# Side-chain substitutions in a minibinder against a HEPN domain

A tyrosine on a target helix lies between two helices of the binder, in a site bordered by charged side chains. The target is a HEPN domain-containing protein from Lachnospiraceae, and the binder has 65 residues.

Target sequence: MNSEDRKNLAKVRYERAVELLKAANILLKENDFKSANNRAFYSSEQAIKAVLSIIEKSSETHNGILSIFNMEFIHKPSQYFSKEDMKMFRSMGRIREASDYDDFYIANKAECENQVAQAKHILEKVYIYLNDNGVFENE

Starting binder: ERKLTREEREILAEVERELERIKKGAPVTLETFFSIGRKLSKMIGSSRARRLRNELLKEFRKYLQ

Modelled complex:
Amino acid sequence: MNSEDRKNLAKVRYERAVELLKAANILLKENDFKSANNRAFYSSEQAIKAVLSIIEKSSETHNGILSIFNMEFIHKPSQYFSKEDMKMFRSMGRIREASDYDDFYIANKAECENQVAQAKHILEKVYIYLNDNGVFENE
Amino acid sequence: ERKLTREEREILAEVERELERIKKGAPVTLETFFSIGRKLSKMIGSSRARRLRNELLKEFRKYLQ
């Protein structure tokens, strides 16, 4: 995949991430906390996948995405992402899993507000990375 | 802080004007934020550019609401 194709893929994924985050905000306002948790997670996942497209890495699974992200940006020194960002992304995956599949999980407003805030933080960090890598440059 | 060229100072003045319009409610898209951010990324060694990036990020957080 050439540089232009990698940037176009990152652009599409990041645009999707922004749409998902806005949907999560609407769902949070409607007190649909499980759905909001789900959308916030997929927002952050799409944003991370946009980062991975720049380095030509991919995975079909959340755990695969976590592993690649950890190896490329956390284990290797990076100015863009920290261990705290990795913990947020991992935690968001667990919250989504509970919201979707745990019959005994009770989602509440405070936890959902944190999930949405974490997604916003990740999208901000990803914005800086994508911008520094020329995504949207050829508008 | 390194010394800015005349061209760099003109670009930063343009960014400041763009940010003021955004703060006052000018319509924005995702591409608006990347266009401004790209200009600032070229000058990230400057404290002025880093300050403006922080201001841009505050507006971006509002856009993500």
């Amino acid at each position: 995949m050439n540089s232009e194709d990698r940037k176009n893929l990152a652009k599409v994924r990041y645009e999707r991430a922004v749409e998902l985050l806005k949907a999560a905000n609407i769902l949070l306002k409607e007190n649909d906390f499980k759905s909001a948790n789900n959308r916030a997670f997929y927002s952050s996942e799409q944003a991370i996948k946009a980062v991975l497209s720049i380095i030509e890495k991919s995975s079909e699974t959340h755990n695969g995405i976590l592993s690649i992200f950890n190896m490329e940006f956390i284990h290797k020194p990076s100015q863009y992402f920290s261990k705290e960002d990795m913990k947020m992304f991992r935690s968001m995956g667990r919250i989504r899993e509970a919201s979707d599949y745990d019959d005994f999980y009770i989602a509440n407003k405070a936890e959902c507000e944190n999930q949405v805030a974490q997604a916003k933080h990740i999208l901000e960090k990803v914005y800086i990375y994508l911008n520094d890598n020329g995504v949207f440059e050829n508008e | 802080e390194r010394k800015l060229t005349r061209e760099e100072r003109e670009i930063l003045a343009e960014v400041e004007r763009e940010l003021e319009r955004i703060k006052k409610g000018a319509p924005v898209t995702l591409e608006t934020f990347f266009s401004i951010g790209r200009k600032l990324s070229k000058m990230i060694g400057s404290s002025r550019a880093r300050r403006l990036r922080n201001e841009l990020l505050k507006e971006f957080r509002k856009y993500l609401q």

That tyrosine, target Tyr127, meets binder Phe33 and Phe34 on helix 2 and Leu57 and Phe60 on helix 3. All structures and binding changes here come from computational prediction, not measurement. Each design modifies the incumbent, the best binder so far, and is compared with it.

## The contact face of helix 2

The first design is E31Q+F33L. Binder Glu31 forms a salt bridge with target Lys11, packs against Phe136 and Glu139, and lies near the like charges of Glu15 and Glu139. Binder Phe33 makes a backbone hydrogen bond with target Tyr127. This variant is predicted to bind far less avidly than the incumbent. Leu33 keeps the hydrogen bond, but neutral Gln31 loses the salt bridge, and binder Gly37 and Ser41 lose hydrogen bonds to target Asn131. Either substitution could be responsible.

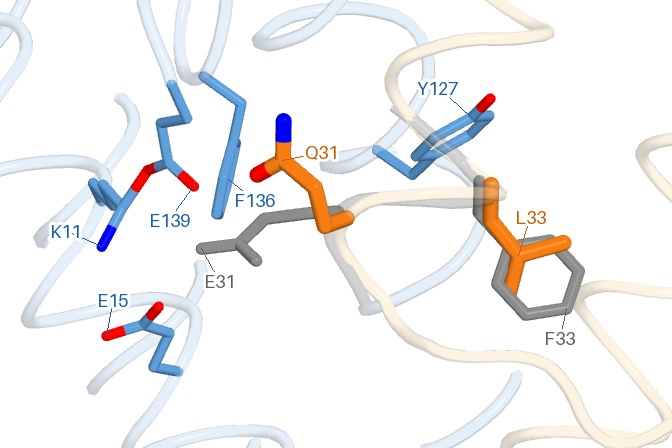
E31Q+F33L near target Lys11, Glu15 and Tyr127, with old side chains gray, new ones orange and target residues blue. The close-ups each come from a single predicted structure, whose polar contacts are dashed; a bond that most other predictions lack is treated as absent in the text.

E31Y replaces the same Lys11 partner with an aromatic ring. Swap it in and the binder ends up much weaker in the prediction. No reliable pose emerges; lost charge, added bulk or both may be the cause.

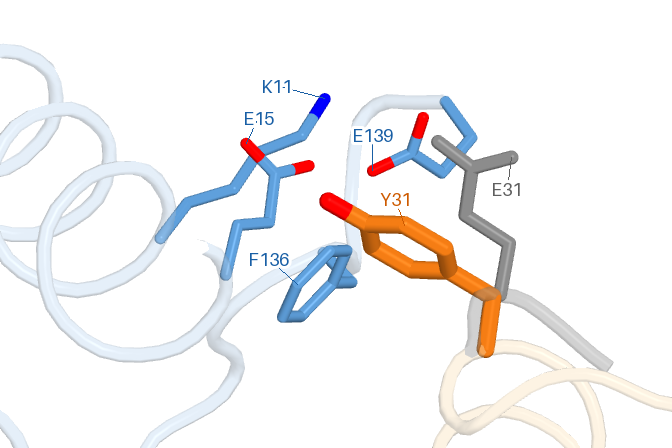
E31Y overlaid on the earlier pose, beside target Lys11, Glu15, Phe136 and Glu139.

R38G removes a binder side chain lying against target Glu137, at a position hydrogen-bonded through backbone atoms to Asn131 and Phe136. Following R38G, the modelled complex is more stable, and this design becomes the incumbent. Gly38 hardly reaches the target, while binder Phe34 gains packing against target Lys11 and Glu15, and Ser41 against Asn131. Removing the long arginine may let helix 2 settle more favorably.

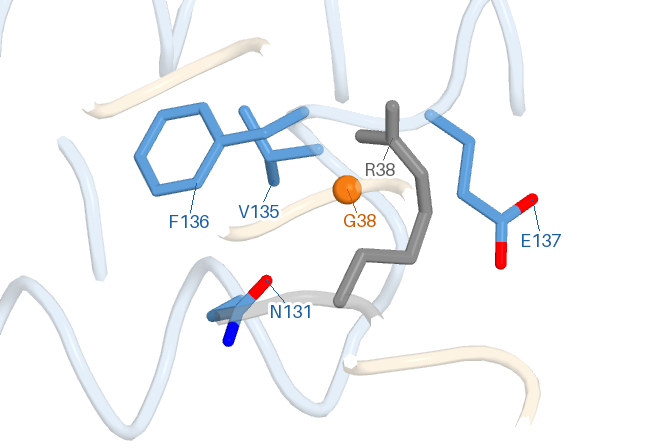
R38G beside target Asn131, Phe136 and Glu137.

## The C-terminal end of helix 3 and its partners

R61M alters a binder arginine that now packs against target Lys120 and Glu124, with a backbone hydrogen bond to the former and a salt bridge to the latter. The predicted avidity falls below the incumbent's. Met61 touches both residues and Leu123 but makes neither polar link, suggesting that nonpolar packing only partly replaces the charge pair.

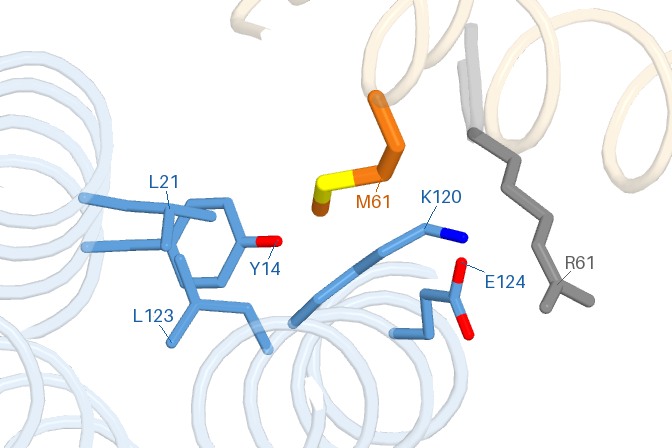
R61M among target Lys120, Leu123 and Glu124.

F60N puts a small amide where the binder's ring rests against target Tyr14 and Tyr127. The result is expected to be a much weaker binder. Its placement is uncertain, plausibly because a polar group is poorly suited to covering these aromatic surfaces.

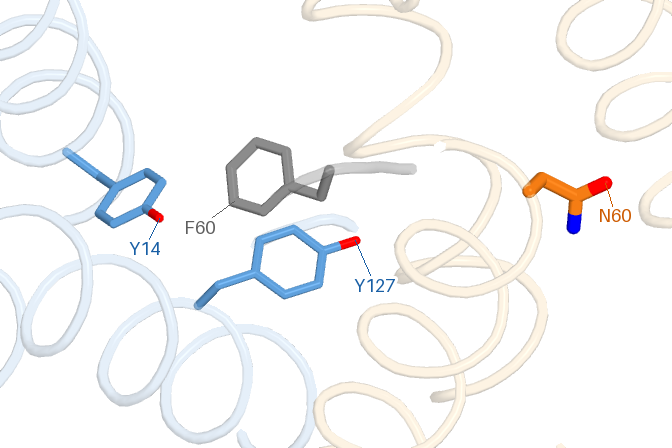
F60N overlaid on the earlier pose, with target Tyr14 and Tyr127.

L30V+R61Y shortens binder Leu30, which contacts target Glu15 and Val18, and replaces the arginine paired with target Glu124. Following these substitutions, the computed complex is far less stable. With no dependable pose, reduced reach at position 30 cannot be separated from lost charge at 61.

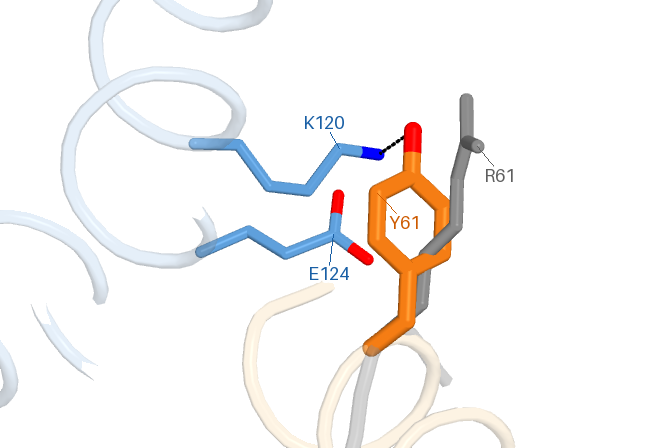
R61Y with target Lys120 and Glu124.

Y63H changes a binder tyrosine that packs against target Lys22 and shares a backbone hydrogen bond with it. The model indicates that this variant should bind less avidly than the incumbent. His63 only grazes Lys22, so the smaller, more polar ring may cover the lysine's aliphatic stem less well.

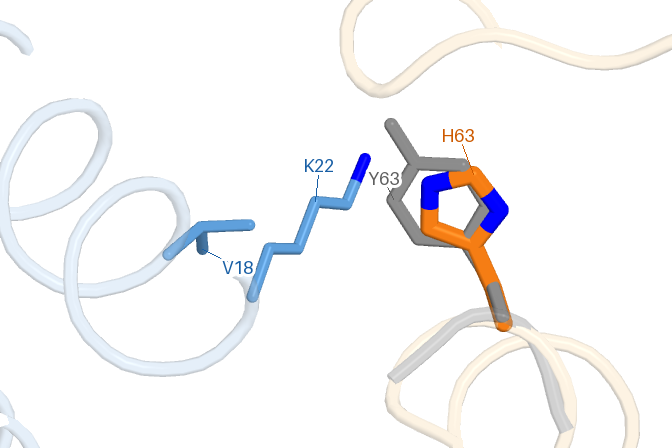
Y63H near target Val18 and Lys22.

## Contacts across both helices

E31V places a branched hydrocarbon at the binder position paired with target Lys11. Swap it in and the predicted binder is far weaker. No clear pose results. Because valine is compact, bulk alone is unlikely to explain the sensitivity here, and loss of the carboxylate is the common factor.

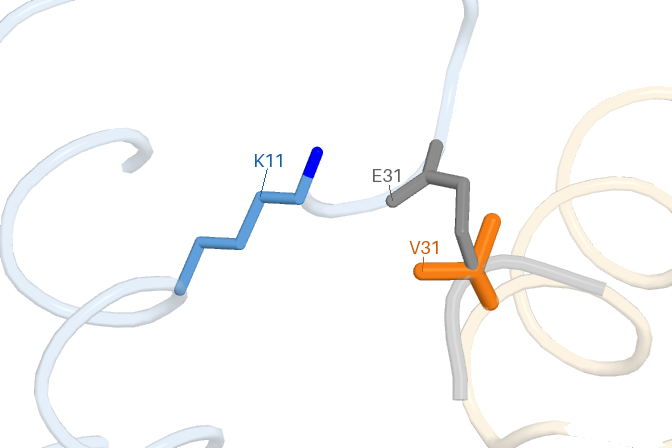
E31V overlaid on the earlier pose, beside target Lys11.

F60V+Y63F shrinks the binder residue touching target Tyr14 and Tyr127 and removes the hydroxyl from the one against Lys22. The modelled complex is about equally stable, and the incumbent stays. Val60 retains only Tyr127, and Phe63 brushes Val18 and Lys22. New contacts from binder Leu30 to target Tyr14, and from Leu64 to Leu123 and Glu124, may compensate. The salt bridge to target Lys11 also disappears, so that bond may not fully explain the value of binder Glu31.

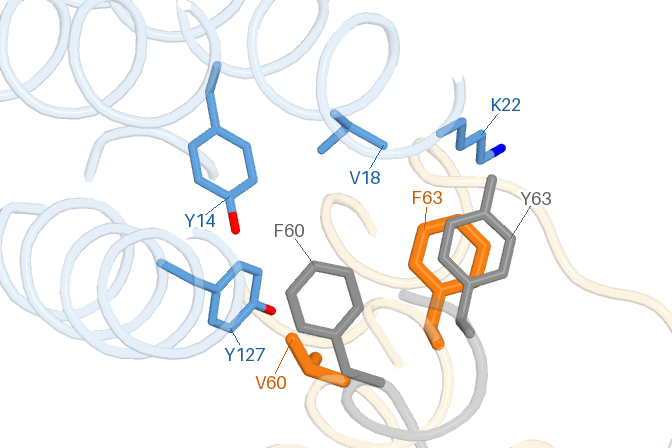
F60V+Y63F with target Tyr14, Val18, Lys22 and Tyr127.

R61A truncates the binder side chain that reaches target Lys120 and Glu124. This variant is expected to bind far less avidly than the incumbent. It has no trustworthy pose. Alanine offers neither arginine's charge nor methionine's length, which probably explains the larger penalty.

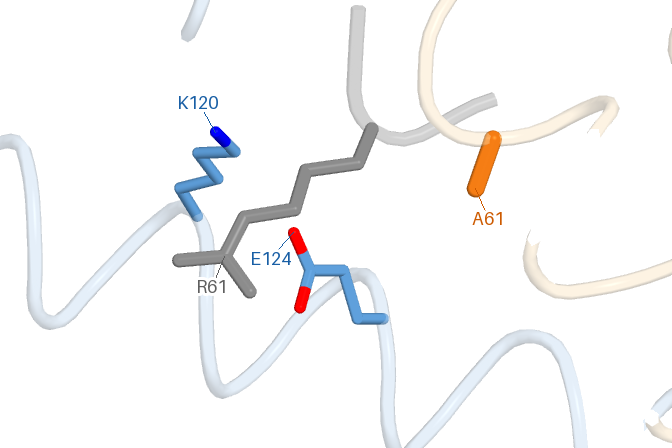
R61A overlaid on the earlier pose, with target Lys120 and Glu124.

L30P introduces proline early in helix 2, where binder Leu30 meets target Glu15 and Val18. The binder ends up weaker in the model. Pro30 keeps only Val18, and binder Phe34 and Leu64 lose contact with target Lys11 and Val18, respectively. Leucine's longer reach appears useful here.

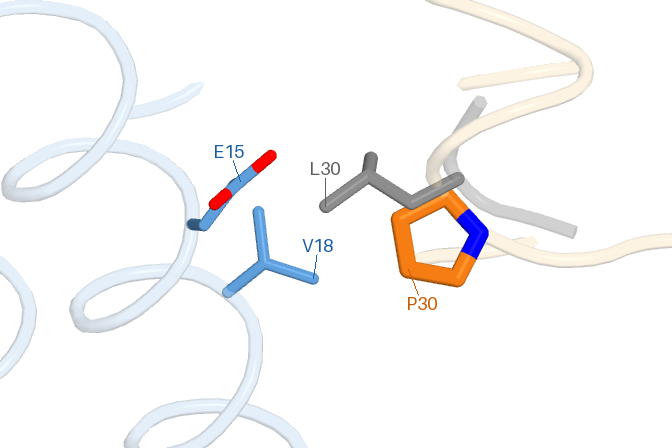
L30P beside target Glu15 and Val18.

L56W enlarges a helix 3 residue that scarcely touches target Tyr127. Following L56W, the predicted complex is much less stable. Trp56 does pack against Tyr127, but binder Phe33 loses its hydrogen bond to that tyrosine, Ser41 its packing against target Asn131, and Leu57 its contact with target Ile128. The indole may crowd an already occupied region.

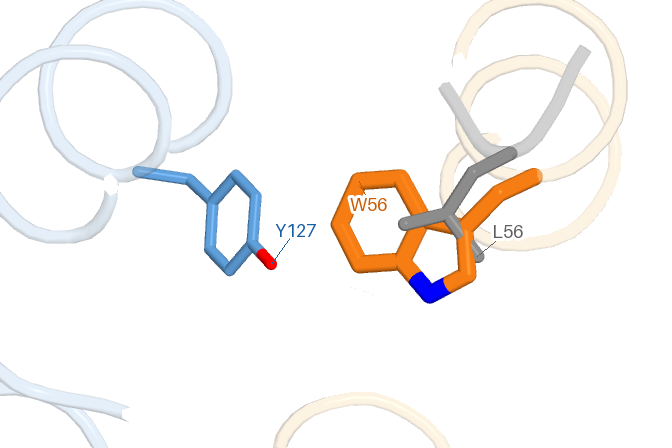
L56W beside target Tyr127.

## The far end of helix 2 and the binder's tail

M43K adds a charge at a binder position with no persistent target contact. The variant is predicted to bind about as avidly as the incumbent and is not retained. Lys43 also finds no steady partner, which likely explains the indifference.

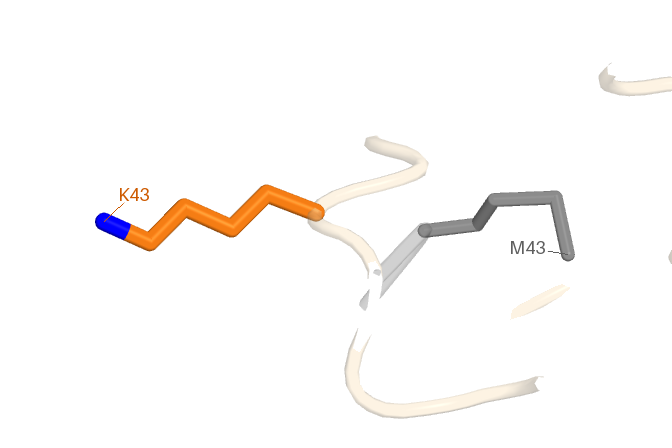
M43K, with no target residue close enough to be drawn.

S41K+Q65N changes binder Ser41, which rests against target Asn131, and terminal Gln65, which makes a backbone hydrogen bond with target Asn25. Swap in both and the result is a stronger predicted binder, which becomes the incumbent. Lys41 packs against target Asn131, Asp132 and Glu137 and forms a salt bridge with Glu137, while Asn65 hydrogen-bonds to target Lys120. A long, positive side chain plausibly suits this acidic patch, although neither substitution is tested alone.

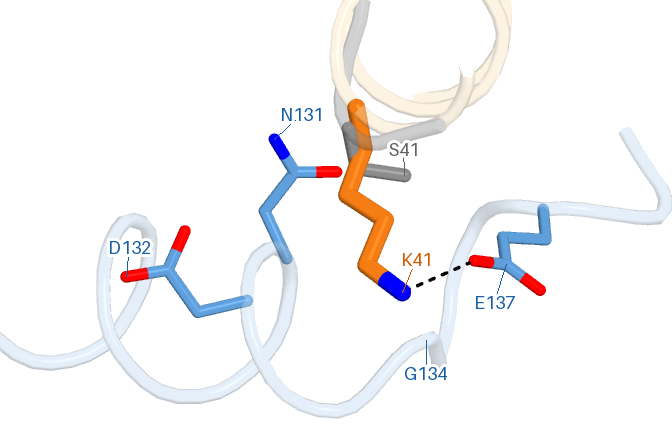
S41K with target Asn131, Asp132 and Glu137.

## The binder's aromatic side chains

F34M+F60V removes two binder rings that both contact target Tyr14 and Tyr127; Phe34 also touches Lys11, Glu15 and Phe136. The computed complex is about equally stable, leaving the incumbent in place. Met34 loses both tyrosines, and Val60 keeps only Tyr127. Binder Leu30 again picks up target Tyr14, and Leu64 picks up Leu123 and Glu124, so repacking may offset the losses.

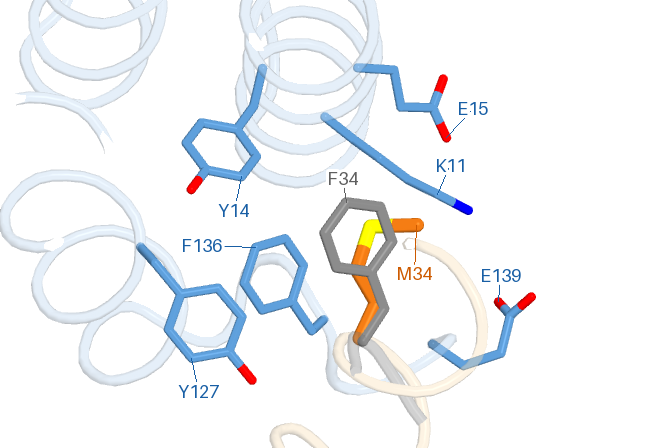
F34M near target Lys11, Tyr14, Glu15, Tyr127 and Phe136.

F34M alone replaces the binder ring spanning those same target residues. It is expected to bind about as avidly as the incumbent and is not carried forward. Met34 keeps target Lys11, Glu15 and Phe136, suggesting that a flexible hydrophobe suffices. The similar outcome with and without F60V implies that Val60 costs little.

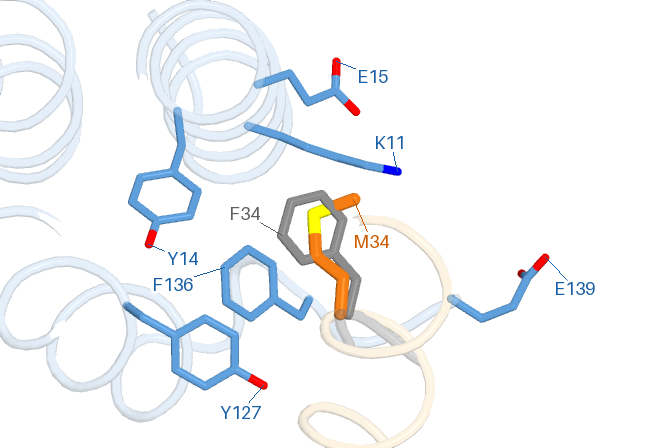
F34M alone, with target Lys11, Tyr14, Glu15, Tyr127 and Phe136.

Y63F alone deletes the hydroxyl of the binder residue lying against target Lys22. In the prediction the binder ends up much like the incumbent, which stays. Phe63 preserves both the packing and the backbone hydrogen bond, so the six-membered ring appears to matter more than the hydroxyl.

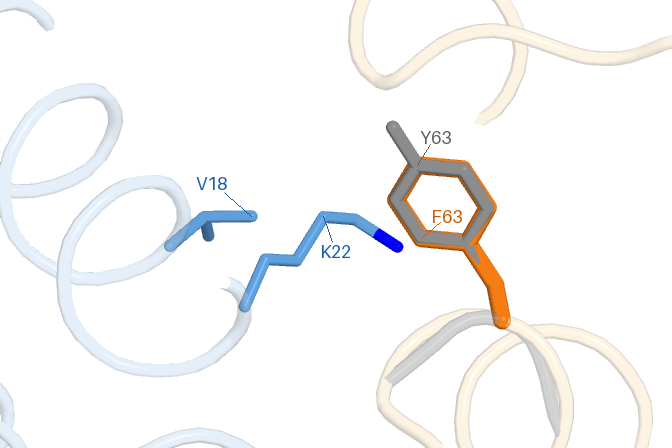
Y63F near target Val18 and Lys22.

## What the predictions favor at this site

The best design carries R38G+S41K+Q65N and is predicted, with a confidently modelled interface, to bind far better than the starting binder.

Final binder: ERKLTREEREILAEVERELERIKKGAPVTLETFFSIGGKLKKMIGSSRARRLRNELLKEFRKYLN

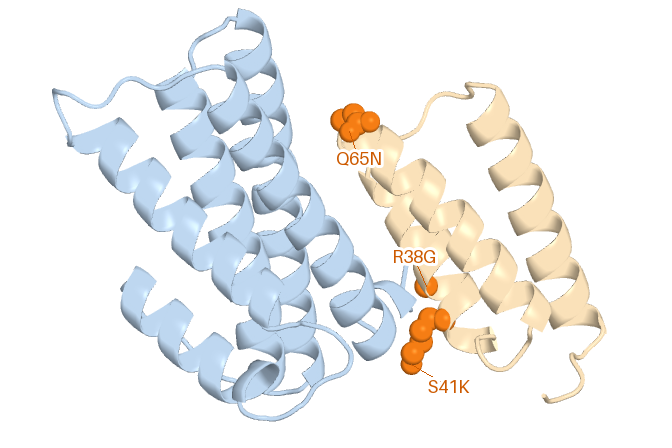
The final complex, with the target pale blue, the binder pale orange and side chains that differ from the start as orange spheres.

The predictions favor a hydrophobic center over target Tyr14, Val18 and Tyr127. Binder position 30 prefers leucine to proline, 34 accepts phenylalanine or methionine, and 60 accepts phenylalanine or, in the combinations tried, valine. Position 63 suits tyrosine or phenylalanine against target Lys22. Binder Leu57 and Leu64 also contribute packing but remain untested.

At the rim, the predictions favor complementary charges: binder Glu31 facing target Lys11, Arg61 facing Glu124, and Lys41 facing Glu137, the last supported only together with Asn65. Glycine is preferred to arginine at binder position 38. They disfavor neutral replacements at binder positions 31 and 61, asparagine at 60, histidine at 63, and a bulky tryptophan at 56 beside target Tyr127.